User: The target is a polyhydroxyalkanoic acid system family protein from Betaproteobacteria.

Target sequence: MATIRVVRKHGLTQAKAKLAAEKMAKDLHRRFDLVCTWDDDYCRFERSGLNGNMRVDKEEITLDVKLGFLLSAVAPSIERAIHEELDELVGEPGAKAPKAAPKASPKAAAKPSSKRKG

Starting binder: GEEEEEDEEEEREFIKIAKELAKKMEEMFEALESGDEDKFIKAAREFMELWAKFREAIRRHPERKEFREFEKIFKHMFKRRFERVLERRKKQ

Backbone model:
């Protein structure tokens, strides 16, 4: 019986991380018929052959999944799918994050050529 | 006894098919992302053959709900993976 644990630094505000986790939980419910129960920043999900939990704190999202023996046969694929869902929701670990954030500067409105119509 | 031996063999066969399906799924999507048409076609053909065997195993064991639950989860995982690969290729 395989167990998958994924810990992902989210780099978001806690509110955004919670929204991302809620979206993931809704997706899991819709796609996999998982029963999801929230208690504050902790979500428990389960169904026949698969159960687990997801915890959101200020820095990380932690997902623990226990697989029945059949799903354990494809545990690597399930783990990859979890990482890809988290990448979509909170960004890849290790900073593919757009660091070129000269945002502060842009008074973006500073428009040398007046294009920003809206 | 004989019933236990047959049940073990059938589970082992289903698990073997499931592992091969997952392997071919990964190969298909890796090829799709890289644009390797030959690898994609080969993996996709093998995947479809395995899928047929997988469906037949489910049909042979209608009492084993866990086989159908595995199918449901695997199909959703496949579909989600396909969607993400297409999105990544669209951005590239």

Model: All structures and binding changes here are computational predictions, not observations.

User: The first candidate is F14L/I73M/M77V. Binder Phe14 touches target Leu70, Ile73 meets target Phe32, Arg47 and Leu71, and Met77 meets target Ser77, Ile78 and Ala81. What happens?

Model: The modelled interaction gets weaker, and no reliable pose emerges. Smaller side chains at 14 and 77 may leave hydrophobic gaps, but the three swaps cannot be separated.

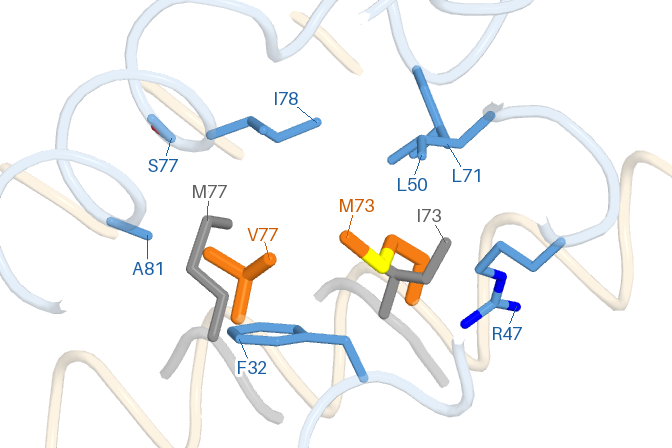
I73M/M77V near target Phe32, Leu71 and Ile78, with old side chains gray, new ones orange and target residues blue. Here and below, any dashes link polar atoms that lie close in one sampled model; the text goes by what most predictions agree on, which may be fewer bonds.

User: What about A22I/E26I? In the binder's first helix, Ala22 rests on target Val74 and Glu26 forms a salt bridge with target Arg80.

Model: Predicted binding drops sharply, leaving the placement uncertain. Ile22 may crowd a tight spot, and Ile26 cannot pair with a charge.

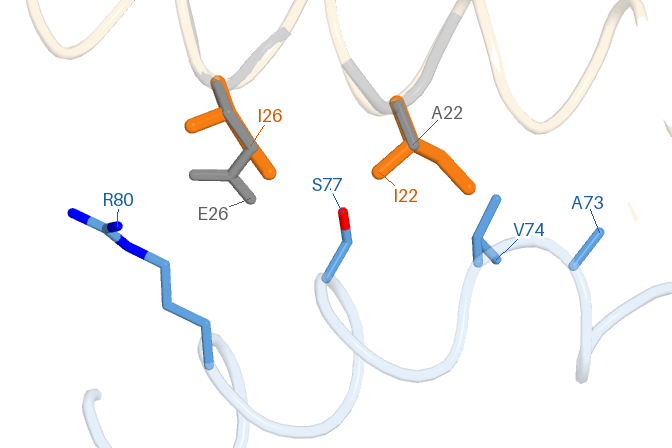
A22I/E26I near target Val74 and Arg80, overlaid on the parent's pose.

User: And E87D/R88E? In the third helix, binder Glu87 lies near the like-charged target Glu88, while binder Arg88 has no steady partner.

Model: This weakens the modelled interaction, with no trustworthy pose. Extra negative charge plausibly suits this acidic patch poorly.

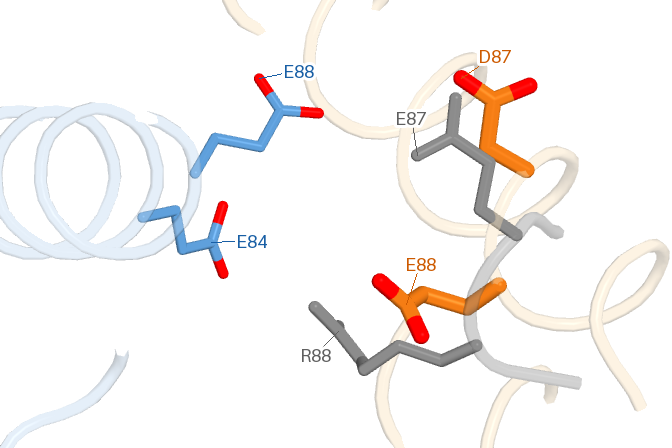
E87D/R88E near target Glu84 and Glu88.

User: How does R80F fare? Binder Arg80 bridges to target Glu85 and Glu88 but sits near the positive target Arg31.

Model: Predicted binding is about unchanged, so the parent stays. Phe80 lies against target Glu84 and Glu85, and binder Arg81 picks up target Ala81. Packing and relief from repulsion may offset the lost bridges.

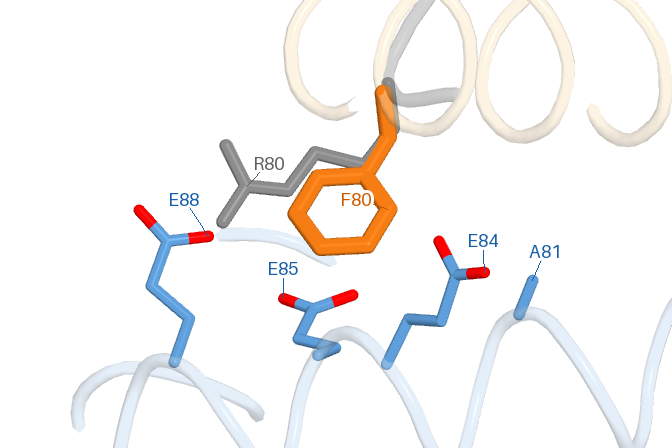
R80F near target Glu84 and Glu85, with the parent overlaid on the new pose.

User: Take E66T/F74L/R80Q. Binder Glu66 touches target Leu70, Phe74 grazes target Val74, and Arg80 has those two bridges.

Model: The modelled interaction gets much weaker, and the binder's position is unresolved. Gln80 gives up the bridges without offering a ring, though either other swap could be responsible.

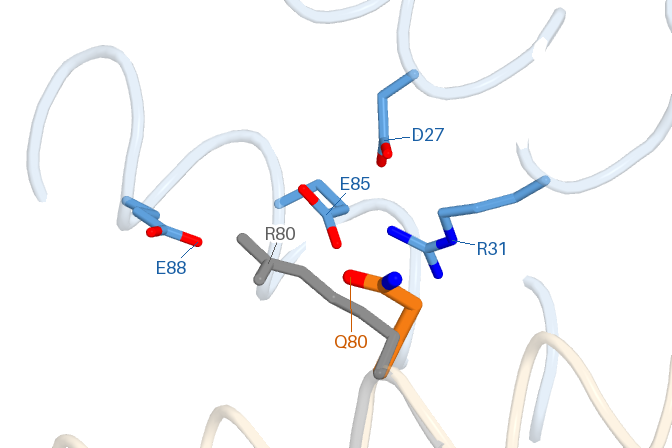
R80Q near target Arg31, Glu85 and Glu88, overlaid on the parent's pose.

User: What of E66R alone, at that contact with target Leu70?

Model: It weakens predicted binding and yields no dependable pose. Negative charge may be preferred here, but the Leu70 contact doesn't explain why.

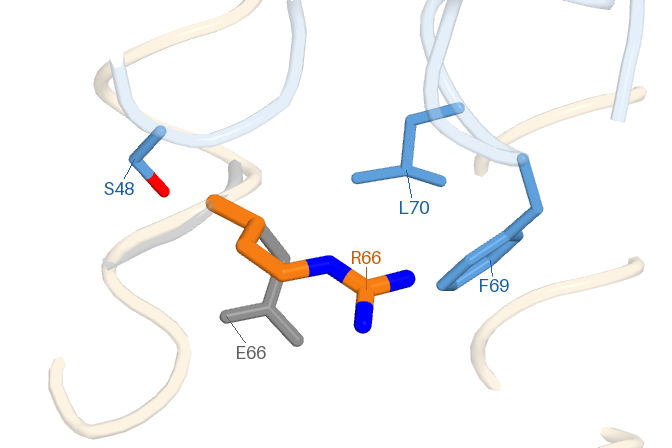
E66R near target Ser48, Phe69 and Leu70, overlaid on the parent's pose.

User: And F70Y/R88Y? Binder Phe70 nestles against target Leu70, Leu71 and Val74, while Arg88 lacks a regular contact.

Model: A much weaker modelled interaction results, without a settled pose. Burying a hydroxyl among hydrophobic residues is probably costly, although Tyr88 may contribute.

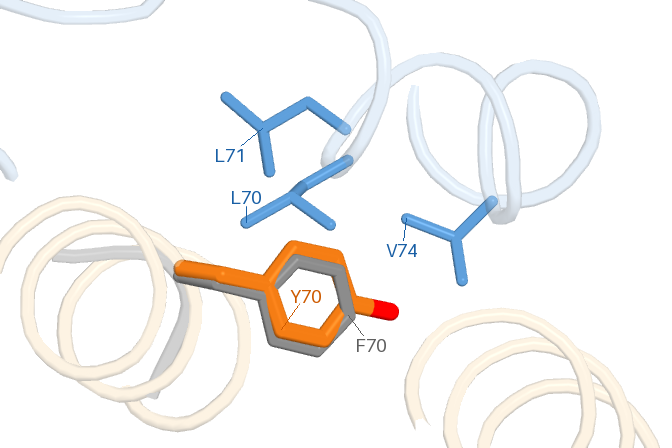
F70Y near target Leu70, Leu71 and Val74, overlaid on the parent's pose.

User: Consider I15V/E66L/R84F. Binder Ile15 touches target Phe69, and Glu66 touches target Leu70. Binder Arg84 bridges to target Glu84 and Glu88 and hydrogen-bonds to Glu84's backbone.

Model: Predicted binding falls steeply, and no convincing arrangement appears. Phenylalanine cannot make Arg84's polar links, which is one possible cause among the three swaps.

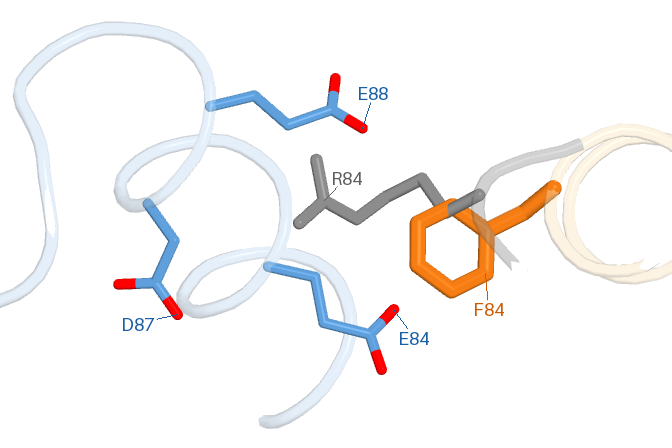
R84F near target Glu84, Asp87 and Glu88.

User: What does R81A do? Binder Arg81 bridges to target Glu84 and leans on target Arg80 despite their like charges.

Model: The modelled interaction weakens and the pose becomes doubtful. The bridge and packing apparently outweigh the repulsion.

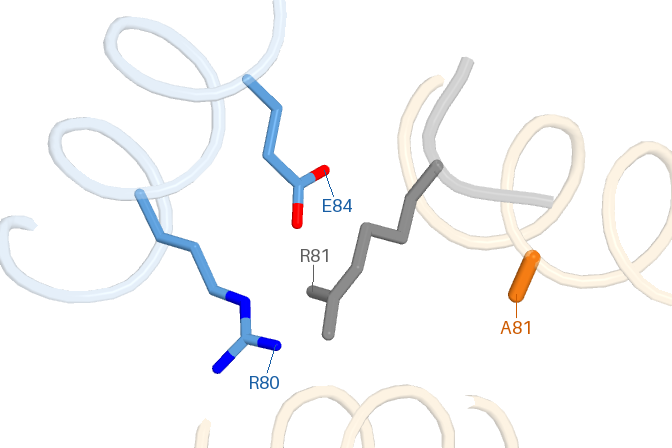
R81A near target Arg80 and Glu84, overlaid on the parent's pose.

User: How about E66D/H76Q/R80Y? Binder Glu66 touches target Leu70, and Arg80 bridges to target Glu85 and Glu88. Binder His76 lies against target Arg31 and Phe32, hydrogen-bonding to Arg31's backbone.

Model: The modelled interaction gets stronger, making this the parent. Asp66 still touches target Leu70. Gln76 keeps the backbone bond and adds hydrogen bonds to target Asp33 and Arg47. Tyr80 contacts target Arg31, Phe32, Ala81, Glu84 and Glu85, hydrogen-bonding to Glu85's side chain and backbone. These additions seem to outweigh losses such as binder Arg84's bridge to target Glu84, though no single swap can be credited.

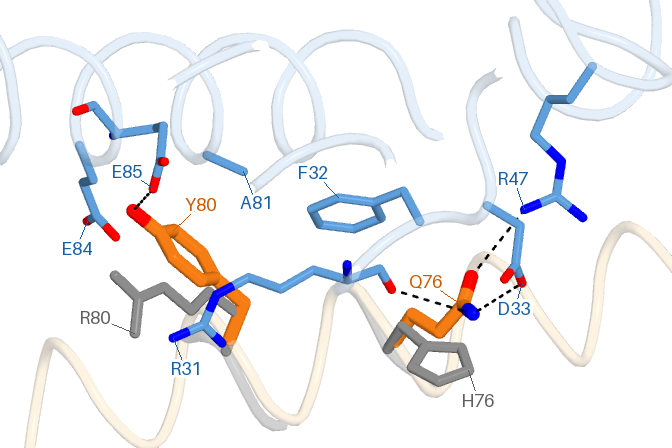
H76Q/R80Y near target Arg31, Asp33, Arg47 and Glu85, with the previous parent overlaid on the new pose.

User: And I15Y/E69D? Binder Ile15 now meets target Phe69, Leu70 and Ala73, while Glu69 bridges to target Arg47 and touches Ser48.

Model: Predicted binding becomes much stronger, and both swaps carry forward. Tyr15 covers target Phe69, Ser72 and Ala73. Asp69 loses the bridge and only brushes Ser48, and binder Lys19 leaves Ala73. The ring's broad surface may be the reason, but its effect is not isolated.

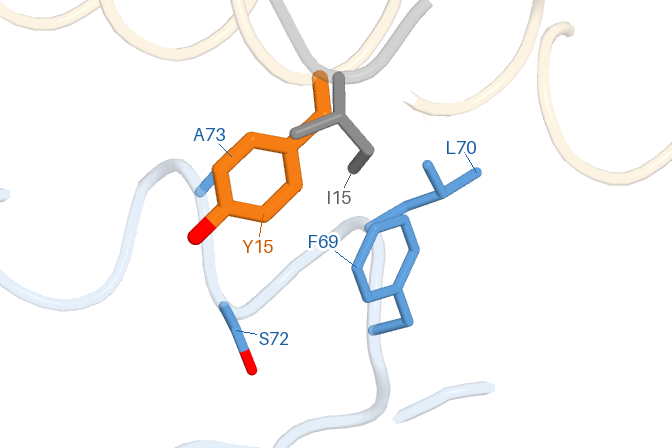
I15Y near target Phe69, Ser72 and Ala73.

User: What about A22L, where the binder's alanine rests on target Val74?

Model: The modelled interaction is far weaker. Leu22 still touches Val74, but binder Glu26 loses a hydrogen bond to target Ser77, and binder Met77 loses target Ser77 and Ile78. Despite new contacts elsewhere, the bulk seems to wedge this region apart, consistent with the earlier Ile22 candidate.

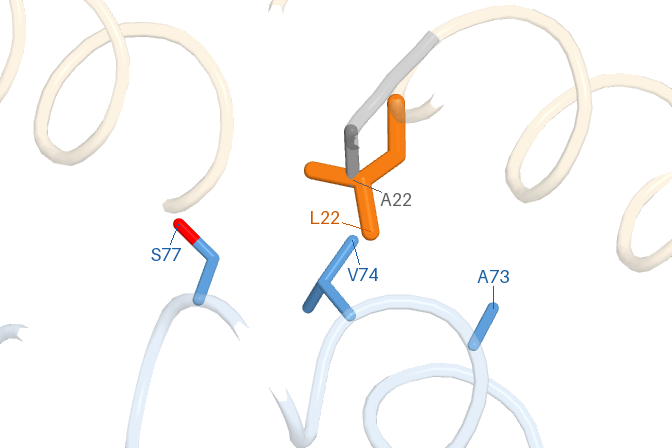
A22L near target Ala73, Val74 and Ser77.

User: Take I73W/Q76Y. Binder Ile73 touches target Arg47 and Leu71, and Gln76 hydrogen-bonds to target Arg31, Asp33 and Arg47.

Model: Here predicted binding weakens greatly. Trp73 additionally reaches target Phe32, Val74 and Ile78, but binder Phe74 and Met77 lose target Val74. Tyr76 lies against target Arg31 and Phe32 without the hydrogen bonds. Crowding, lost polar links or both could be responsible.

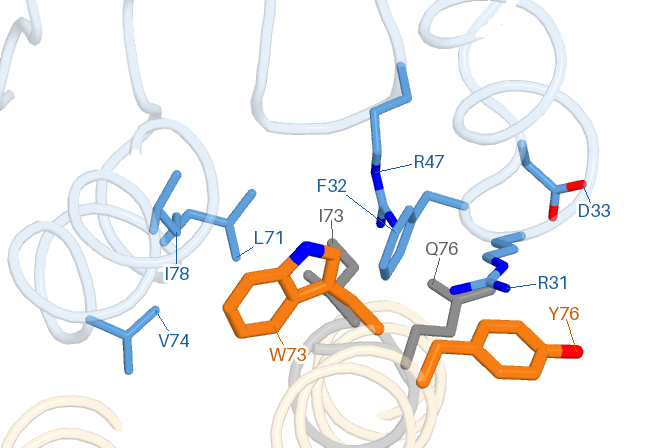
I73W/Q76Y near target Phe32, Asp33, Arg47 and Leu71.

User: And M77L? Binder Met77 sits against target Val74, Ser77 and Ile78.

Model: This strengthens the modelled interaction and becomes the parent. Leu77 touches the same residues, so contacts alone don't explain it. A less flexible hydrophobic side chain may fit at lower cost.

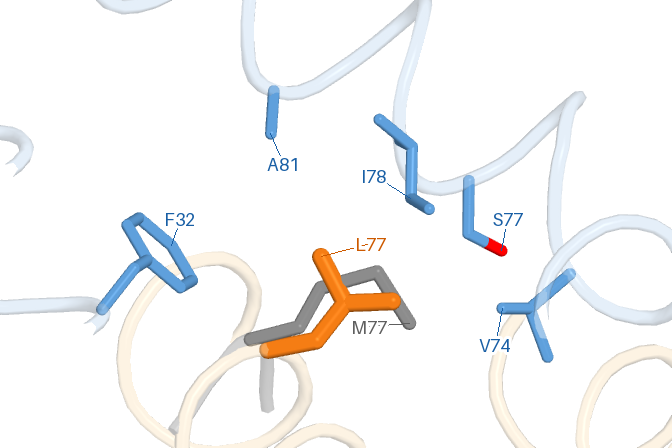
M77L near target Val74, Ser77 and Ile78.

User: What of E26L/F67M/Q76N? Binder Glu26 links to target Ser77 and Arg80, Phe67 touches target Leu70, and Gln76 has its hydrogen-bond network.

Model: Predicted binding is far weaker. Leu26 only skims target Arg80, and Met67 hardly reaches target Leu70. Asn76 keeps the bond to target Arg31's backbone but misses Asp33 and Arg47, probably being too short. Binder Lys72 also loses its bridge to Asp33. Any of these losses could matter.

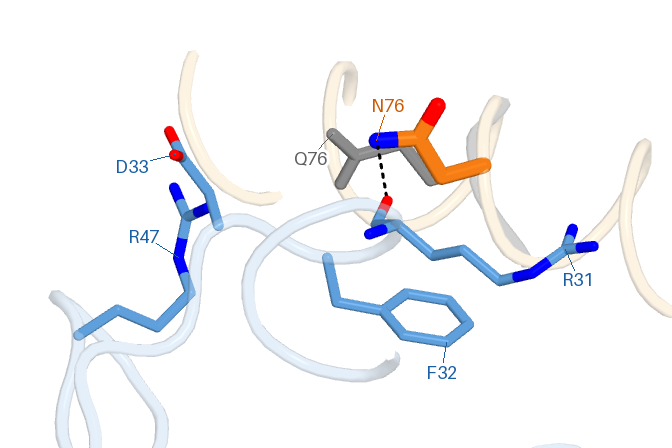
Q76N near target Arg31, Asp33 and Arg47.

User: And E26Q alone, at those links to target Ser77 and Arg80?

Model: The modelled interaction gets weaker. Gln26 touches target Arg80 but makes neither the salt bridge nor the Ser77 bond. Since the shape is similar, charge probably matters, which also fits the Ile26 and Leu26 candidates.

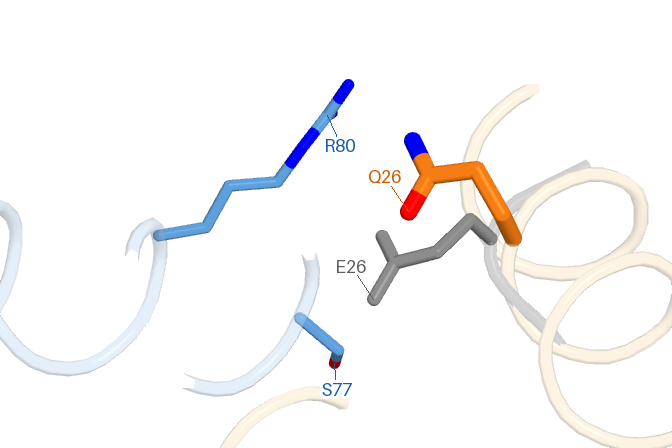
E26Q near target Ser77 and Arg80.

User: Which design is best overall?

Model: The one carrying I15Y/E66D/E69D/H76Q/M77L/R80Y. Its predicted binding is much stronger than the start's, with a confidently modelled interface.

Final binder: GEEEEEDEEEEREFYKIAKELAKKMEEMFEALESGDEDKFIKAAREFMELWAKFREAIRRHPERKDFRDFEKIFKQLFKYRFERVLERRKKQ

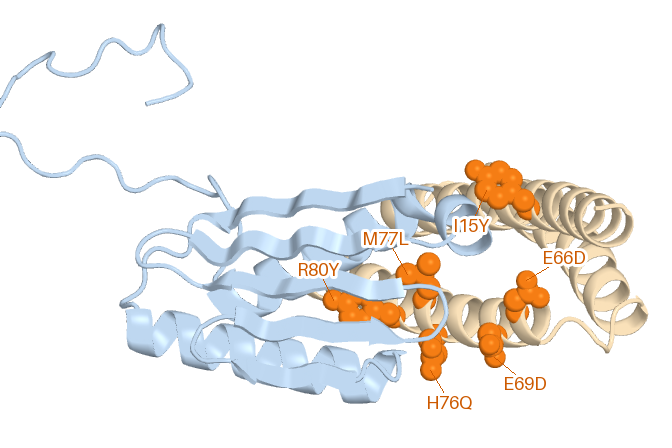
The final complex, with the target pale blue, the binder pale orange and changed side chains as orange spheres.

User: What does this target want from a binder?

Model: The predictions favor a close hydrophobic fit along the target helix from Phe69 to Ile78, supplied by binder Phe14, Tyr15, Phe67, Phe70, Ile73 and Leu77, with a small alanine at 22. Around it, they favor binder Glu26 facing target Arg80, Gln76 reaching target Arg31, Asp33 and Arg47, Tyr80 bonding to target Glu85, and arginines at 81 and 84 facing target Glu84 and Glu88.

Single swaps support leucine at 77 and argue against bulk at 22, a neutral residue at 26, arginine at 66 and alanine at 81. Less certainly, because the swaps come in groups, the predictions disfavor a hydroxyl at 70, tryptophan at 73, a shorter or aromatic replacement for Gln76, and added negative charge at 88.